# Fitting a nanobody to a fungal thioredoxin

How could a binder grip a surface that offered an aromatic ring, a few greasy side chains, scattered charges and bare loop backbone? That was the problem posed by this site on thioredoxin from Fungi incertae sedis. Covering the nonpolar parts meant displacing water, and any polar group buried along the way needed a new partner.

The target sequence: MVKVLSTKKEWDELYDSGAKIAVDFFAEWCGPCKFISPYFAELSEKYPDITFVKIDVDSDELGPVAEELGISAMPTFKVFHKKKQVSELVGASKDKLKDLVDSLHSHE

The starting nanobody: DVQLVESGGGLVQAGGSLRVSCAASGRIDDSFIIGWFRQAPGKEREFVAAIILLDDSTYYADSVKGRFTISRDSAKNTVYLQMNSLKPEDTAVYYCAARLEYLIGRPSNPSAYTYWGQGTQVTVSS

Binding was never measured; every structure and outcome here was computed. Residues are numbered sequentially along each chain, without an antibody numbering scheme.

In the starting model, the target's Trp29 was surrounded by the binder's Ile33, Tyr59, Arg99 and Pro107. The binder's CDR2 loop reached target Gly31 and Lys34, while CDR3 met target Pro32, Val57, Asp58 and the loop from Ile71 to Met74. Each mutant was made from the best design so far and compared with it.

## Isoleucine in place of Arg99

With isoleucine at binder position 99, predicted affinity fell sharply. The arginine, in CDR3, had rested against the target's Trp29, and the mutant could not be placed reliably on the target. A short, branched hydrocarbon apparently could not replace a long, charged side chain.

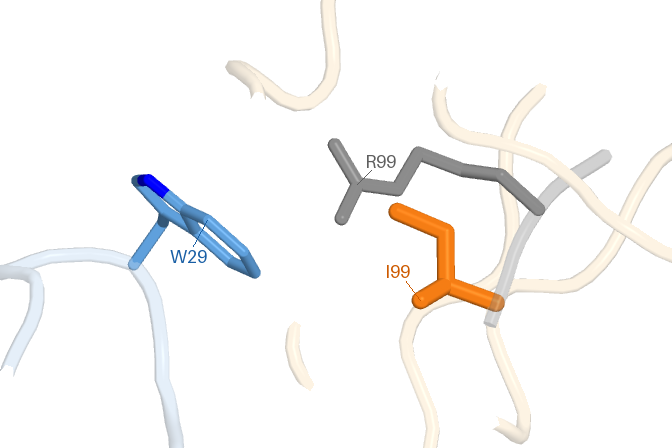
Isoleucine in place of Arg99 near Trp29, with the old side chain gray, the new one orange and target residues blue. Here and below, any dashes link polar atoms that lie close in one sampled model; the text goes by what most predictions agree on, which may be fewer bonds.

## Serine in place of Tyr102

Serine at CDR3 position 102 left predicted affinity essentially unchanged. Like the tyrosine, it formed a backbone-to-backbone hydrogen bond with the target's Met74, which required no aromatic ring. Binder Glu101 gained contact with target Trp29, to no evident benefit, and the tyrosine stayed.

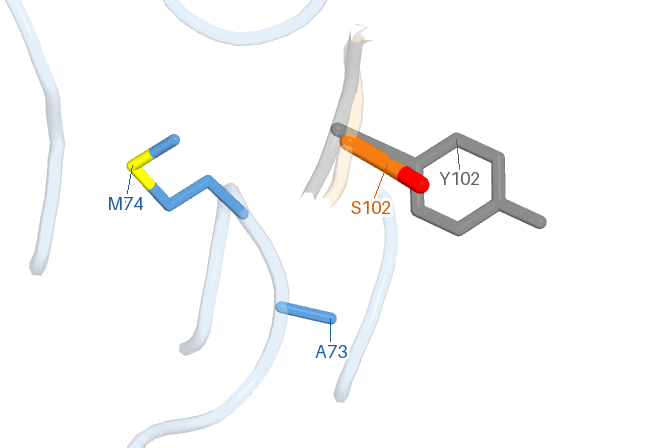
Serine in place of Tyr102, beside target Ala73 and Met74.

## Lysine in place of Arg99

Lysine at position 99 was predicted to improve binding, and this mutant became the best design so far. Where arginine had leaned on the target's Trp29, lysine only grazed it, so the contacts did not explain the gain. Perhaps the slimmer side chain fitted more easily while preserving a useful positive charge.

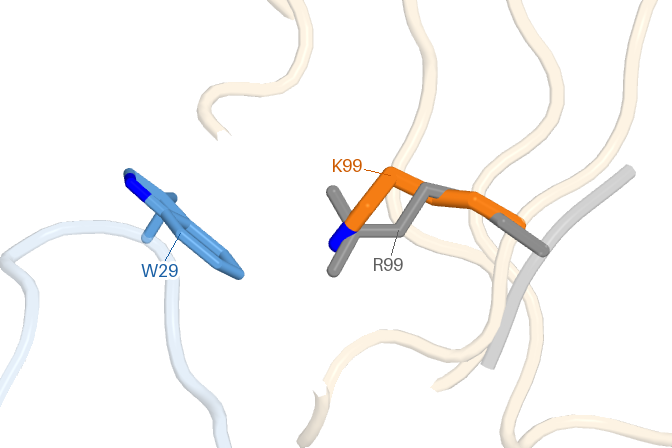
Lysine in place of Arg99, near target Trp29.

## Serine in place of Tyr102, alongside Lys99

Tried in the Lys99 design, serine at 102 performed about equally in silico and was not kept. The backbone bond to target Met74 persisted. Binder Ile52 gained contact with target Trp29, while binder Leu54, Asp55 and Glu101 lost their respective contacts with Gly31, Lys34 and Pro32, suggesting some slack along that edge.

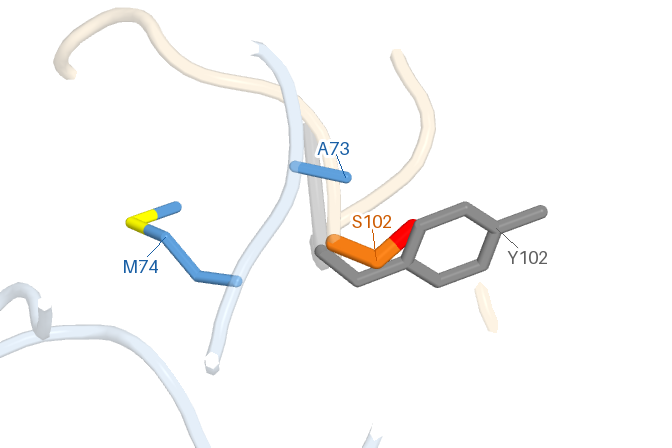
Serine in place of Tyr102 in the Lys99 design, with target Ala73 and Met74.

## Leucine in place of Ile104

The mutant with leucine at CDR3 position 104 underperformed badly in silico. Both isomers nestled against the target's Val57, Ile71, Ser72 and Met74 and hydrogen-bonded to Ser72 backbone to backbone, so the contacts offered no explanation. Isoleucine branches at its beta carbon, nearer the backbone, and that shape may have mattered.

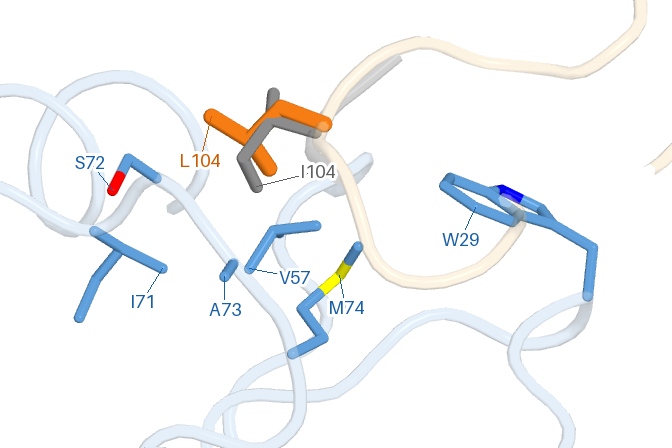
Leucine in place of Ile104, among target Val57, Ile71, Ser72 and Met74.

## Glycine in place of Arg106

Glycine at CDR3 position 106 was predicted to impair binding severely. In the best design so far, the arginine lay against the target's Asp58, formed a salt bridge with it and hydrogen-bonded to its backbone. Glycine gave up all of that and merely brushed Trp29, probably removing a polar anchor.

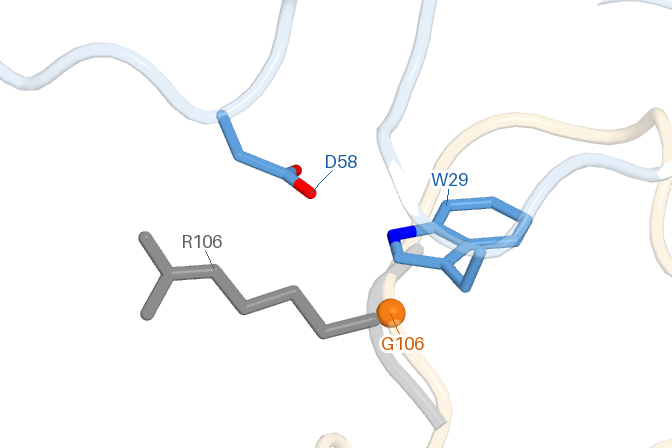
Glycine in place of Arg106, with target Trp29 and Asp58.

## Tryptophan in place of Ile52

Tryptophan at CDR2 position 52 sent predicted affinity steeply down. The isoleucine had only skimmed the target's Trp29, and the mutant yielded no dependable model of the complex. A light contact evidently need not mean room for a large ring.

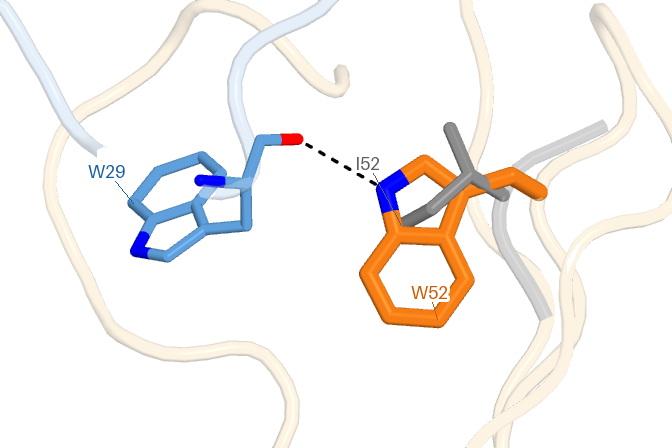
Tryptophan in place of Ile52, near target Trp29.

## Lysine in place of Gly105

With lysine at CDR3 position 105, the nanobody underperformed by a wide margin in silico. Glycine had sat at the fringe of the target's Trp29; with lysine, the binding arrangement became uncertain. The loop may have needed glycine's small size or its unusual backbone freedom.

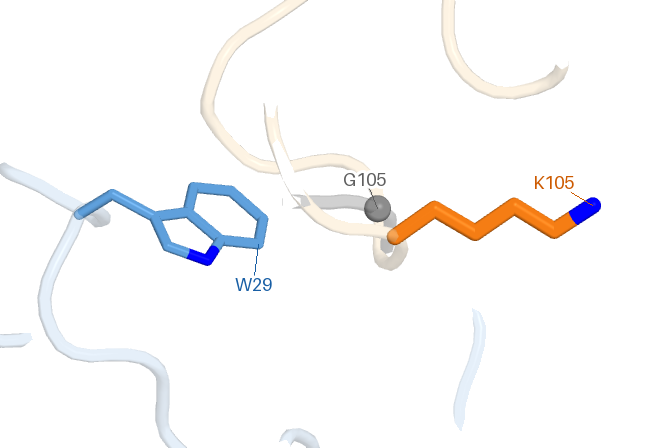
Lysine in place of Gly105, near target Trp29.

## Tryptophan in place of Arg106

Predicted affinity dropped heavily with tryptophan at position 106. Arginine's salt bridge and hydrogen bond to the target's Asp58 gave way to a complex that could not be modelled with confidence. Bulk without charge seemed a poor match for an aspartate.

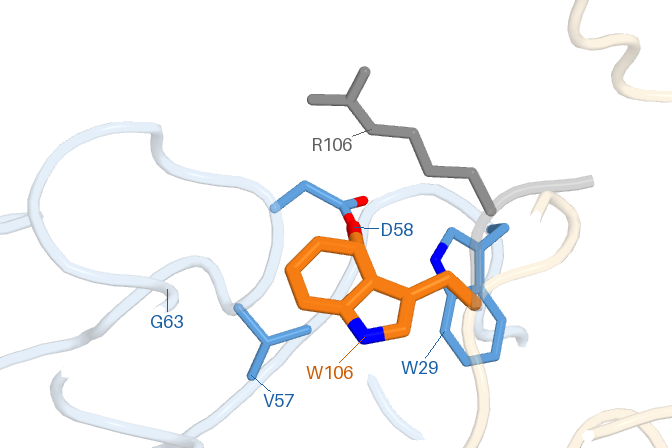
Tryptophan in place of Arg106, with target Trp29, Val57, Asp58 and Gly63.

## Methionine in place of Lys99

Methionine at position 99 was predicted to impair binding greatly. Lysine's touch on the target's Trp29 had been light, yet this similarly long, neutral side chain left the binder without a reliable placement. Together with the isoleucine result, that pointed to a need for positive charge, although no salt bridge was seen here.

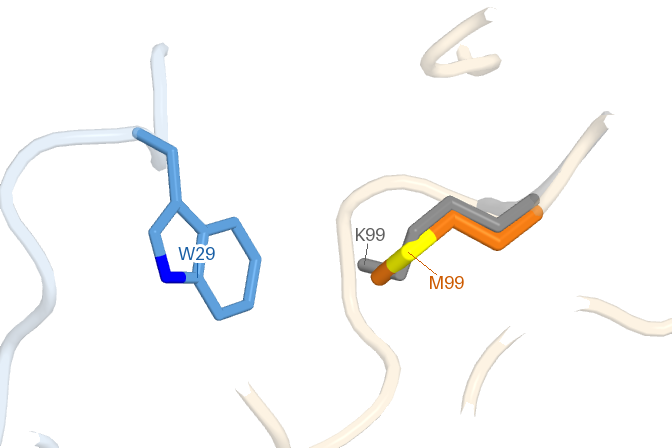
Methionine in place of Lys99, near target Trp29.

## Arginine in place of Tyr102

Arginine at position 102 made little difference to predicted affinity and was not adopted. The main-chain bond to target Met74 survived, apparently indifferent to the added charge. Binder Leu54 and Glu101 slipped away from target Gly31 and Pro32 without apparent cost.

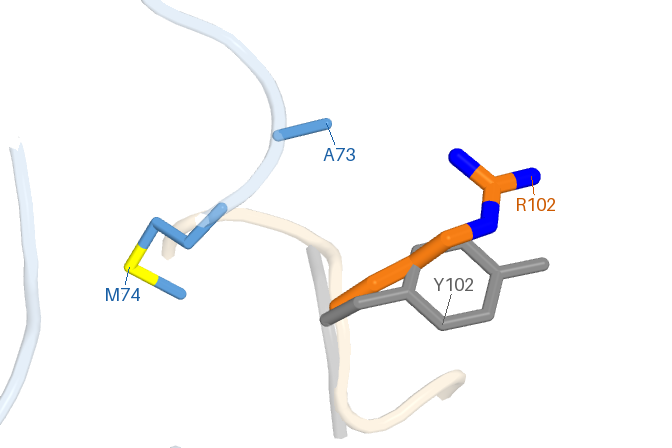
Arginine in place of Tyr102, beside target Ala73 and Met74.

## Isoleucine in place of Arg106

The mutant carrying isoleucine at 106 underperformed markedly in silico and found no convincing position on the target. Isoleucine could supply neither arginine's charge nor its side-chain hydrogen bonding to the target's Asp58. As with glycine and tryptophan, losing that pairing was the likely cause.

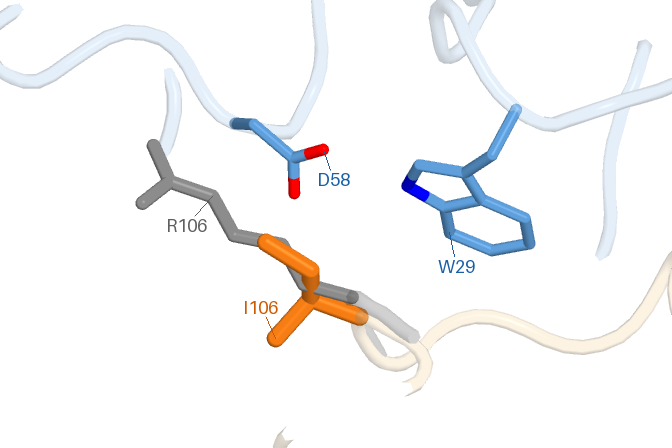
Isoleucine in place of Arg106, with target Trp29 and Asp58.

## Tyrosine in place of Leu103

Tyrosine at CDR3 position 103 lowered predicted affinity. Leucine had lightly touched the target's Trp29, Ser72, Ala73 and Met74, whereas tyrosine pressed against Ala73. The firmer contact did not help, possibly because the rigid ring suited this surface less well.

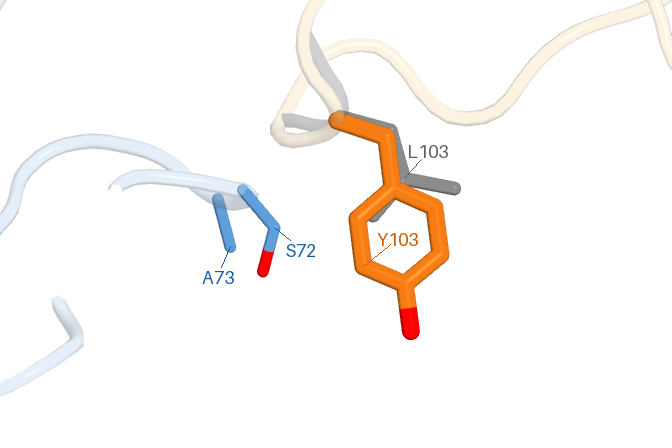
Tyrosine in place of Leu103, beside target Ser72 and Ala73.

## Valine in place of Ile104

Predicted affinity rose with valine at position 104, and this mutant, still carrying Lys99, became the best design so far. Valine no longer reached the target's Val57, but kept the contacts with Ile71, Ser72 and Met74 and the backbone bond to Ser72. It retained the beta branch that leucine lacked, and being smaller than isoleucine may have eased the fit.

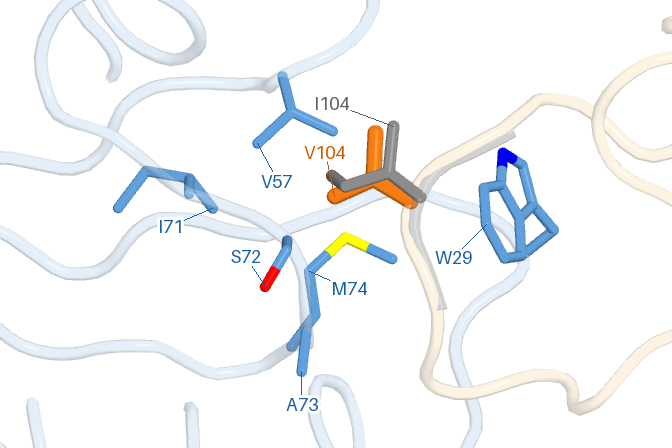
Valine in place of Ile104, among target Val57, Ile71, Ser72 and Met74.

## Glutamate in place of Val104

Glutamate at position 104 was predicted to impair binding drastically. Valine had sat against the target's Ile71, Ser72 and Met74, but no trustworthy complex emerged for the mutant. Burying a carboxylate among largely nonpolar neighbours would presumably have been costly.

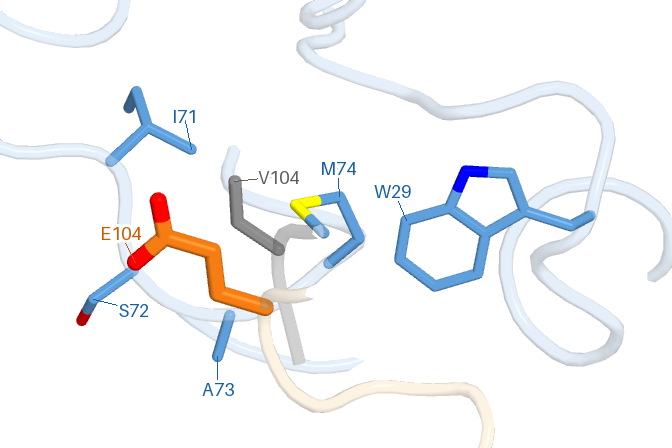
Glutamate in place of Val104, with target Ile71, Ser72 and Met74.

## Tyrosine in place of Val104

With tyrosine at 104, predicted affinity plunged. It reached target Val57 and kept the contact and backbone bond with Ser72, but lost Ile71 and Met74. Binder Ile52 gained contact with target Trp29 as Ile33 lost it, and binder Leu103 left target Ala73. The ring seemed too large to seat as valine had.

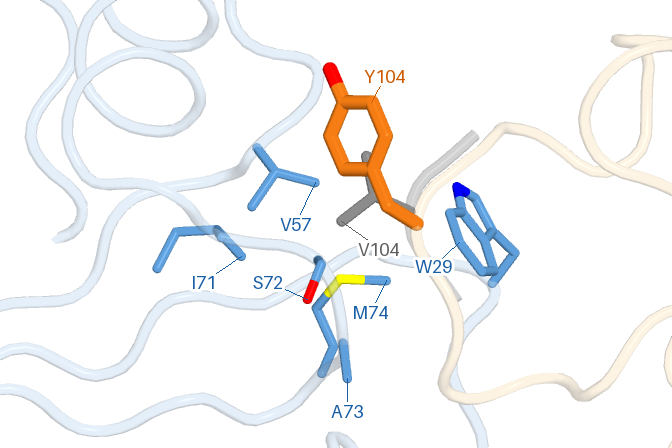
Tyrosine in place of Val104, among target Val57, Ile71, Ser72 and Met74.

## Glutamine in place of Ile33

Glutamine at CDR1 position 33 underperformed severely in silico. Isoleucine had laid its hydrocarbon against the target's Trp29, while the mutant had no well-defined binding mode. A polar amide was probably a poorer cover for the indole ring.

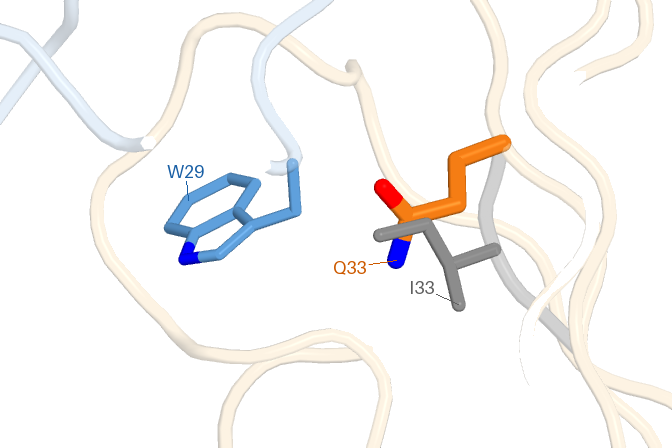
Glutamine in place of Ile33, near target Trp29.

## Proline in place of Gly105

Proline at position 105 brought a large fall in predicted affinity. Like glycine, it just grazed the target's Trp29. Binder Ile52 and Arg106 gained contact with that ring, but Val104 lost target Ile71. Since lysine had also fared poorly, the loop plausibly depended on a shape that glycine allowed.

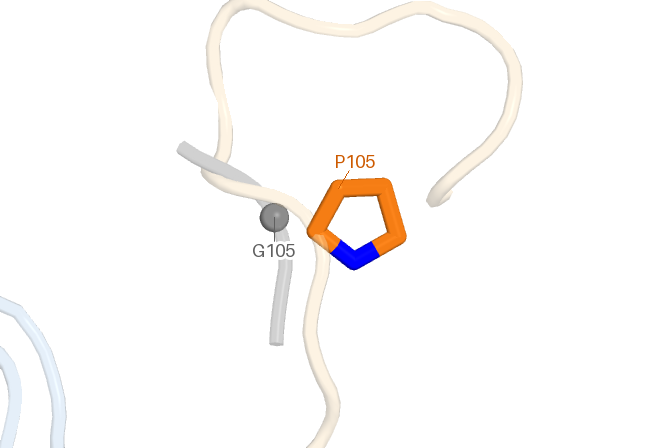
Proline in place of Gly105, with no target residue close enough to be drawn.

## Alanine in place of Tyr102

Alanine at position 102 left predicted affinity about level, so tyrosine remained. The backbone bond to target Met74 held again, which probably explained the tolerance. Binder Asp55 lost its salt bridge to target Lys34, and binder Glu101 and Leu103 parted from Pro32 and Ala73.

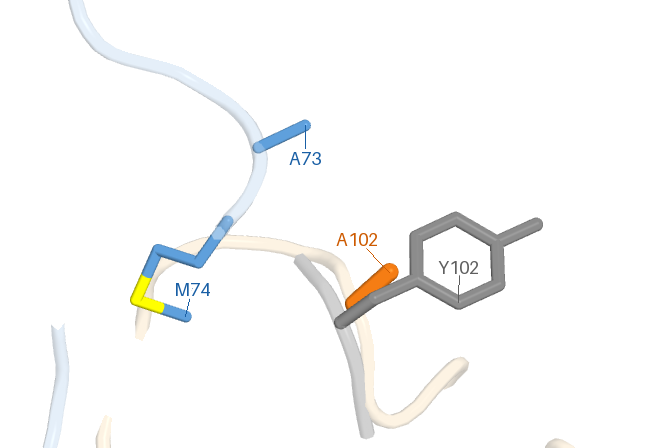
Alanine in place of Tyr102, beside target Ala73 and Met74.

## The final design and what the target wanted

The best design overall carried lysine in place of Arg99 and valine in place of Ile104. It far outperformed the starting nanobody in silico, although its modelled interface was only moderately confident.

Its sequence: DVQLVESGGGLVQAGGSLRVSCAASGRIDDSFIIGWFRQAPGKEREFVAAIILLDDSTYYADSVKGRFTISRDSAKNTVYLQMNSLKPEDTAVYYCAAKLEYLVGRPSNPSAYTYWGQGTQVTVSS

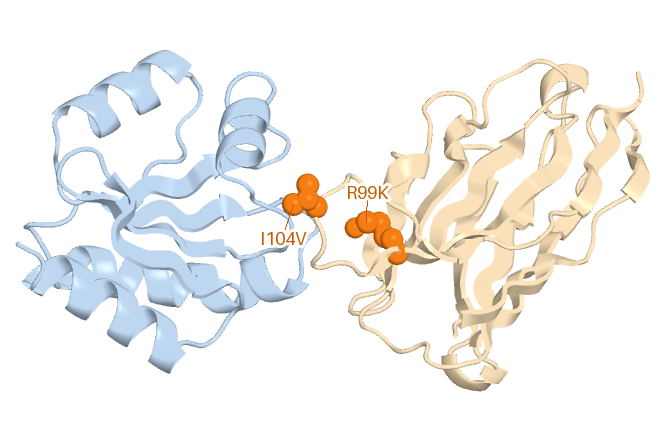
The final complex, with the target pale blue, the binder pale orange and the side chains of Lys99 and Val104 as orange spheres.

The predictions favored an interface carried mainly by CDR3, with the backbones of binder residues 102 and 104 bonded to target Met74 and Ser72. Position 104 called for a small, beta-branched, nonpolar side chain, preferably valine, against target Ile71 and Met74. Position 102 accepted every side chain tried.

Around the target's Trp29, the models favored nonpolar cover from binder Ile33, accompanied by the untested Pro107, and a positive residue at 99, with lysine ahead of arginine. Target Asp58 was best served by binder Arg106, which kept its contact and hydrogen bond in the final model, though not the salt bridge. The binder's contacts with target Gly31, Pro32 and Lys34 appeared more dispensable.

The changes to avoid, by these predictions, were neutral residues at 99 or 106, glutamine at 33, leucine or glutamate at 104, replacements for Gly105, and large rings at 52, 103 or 104.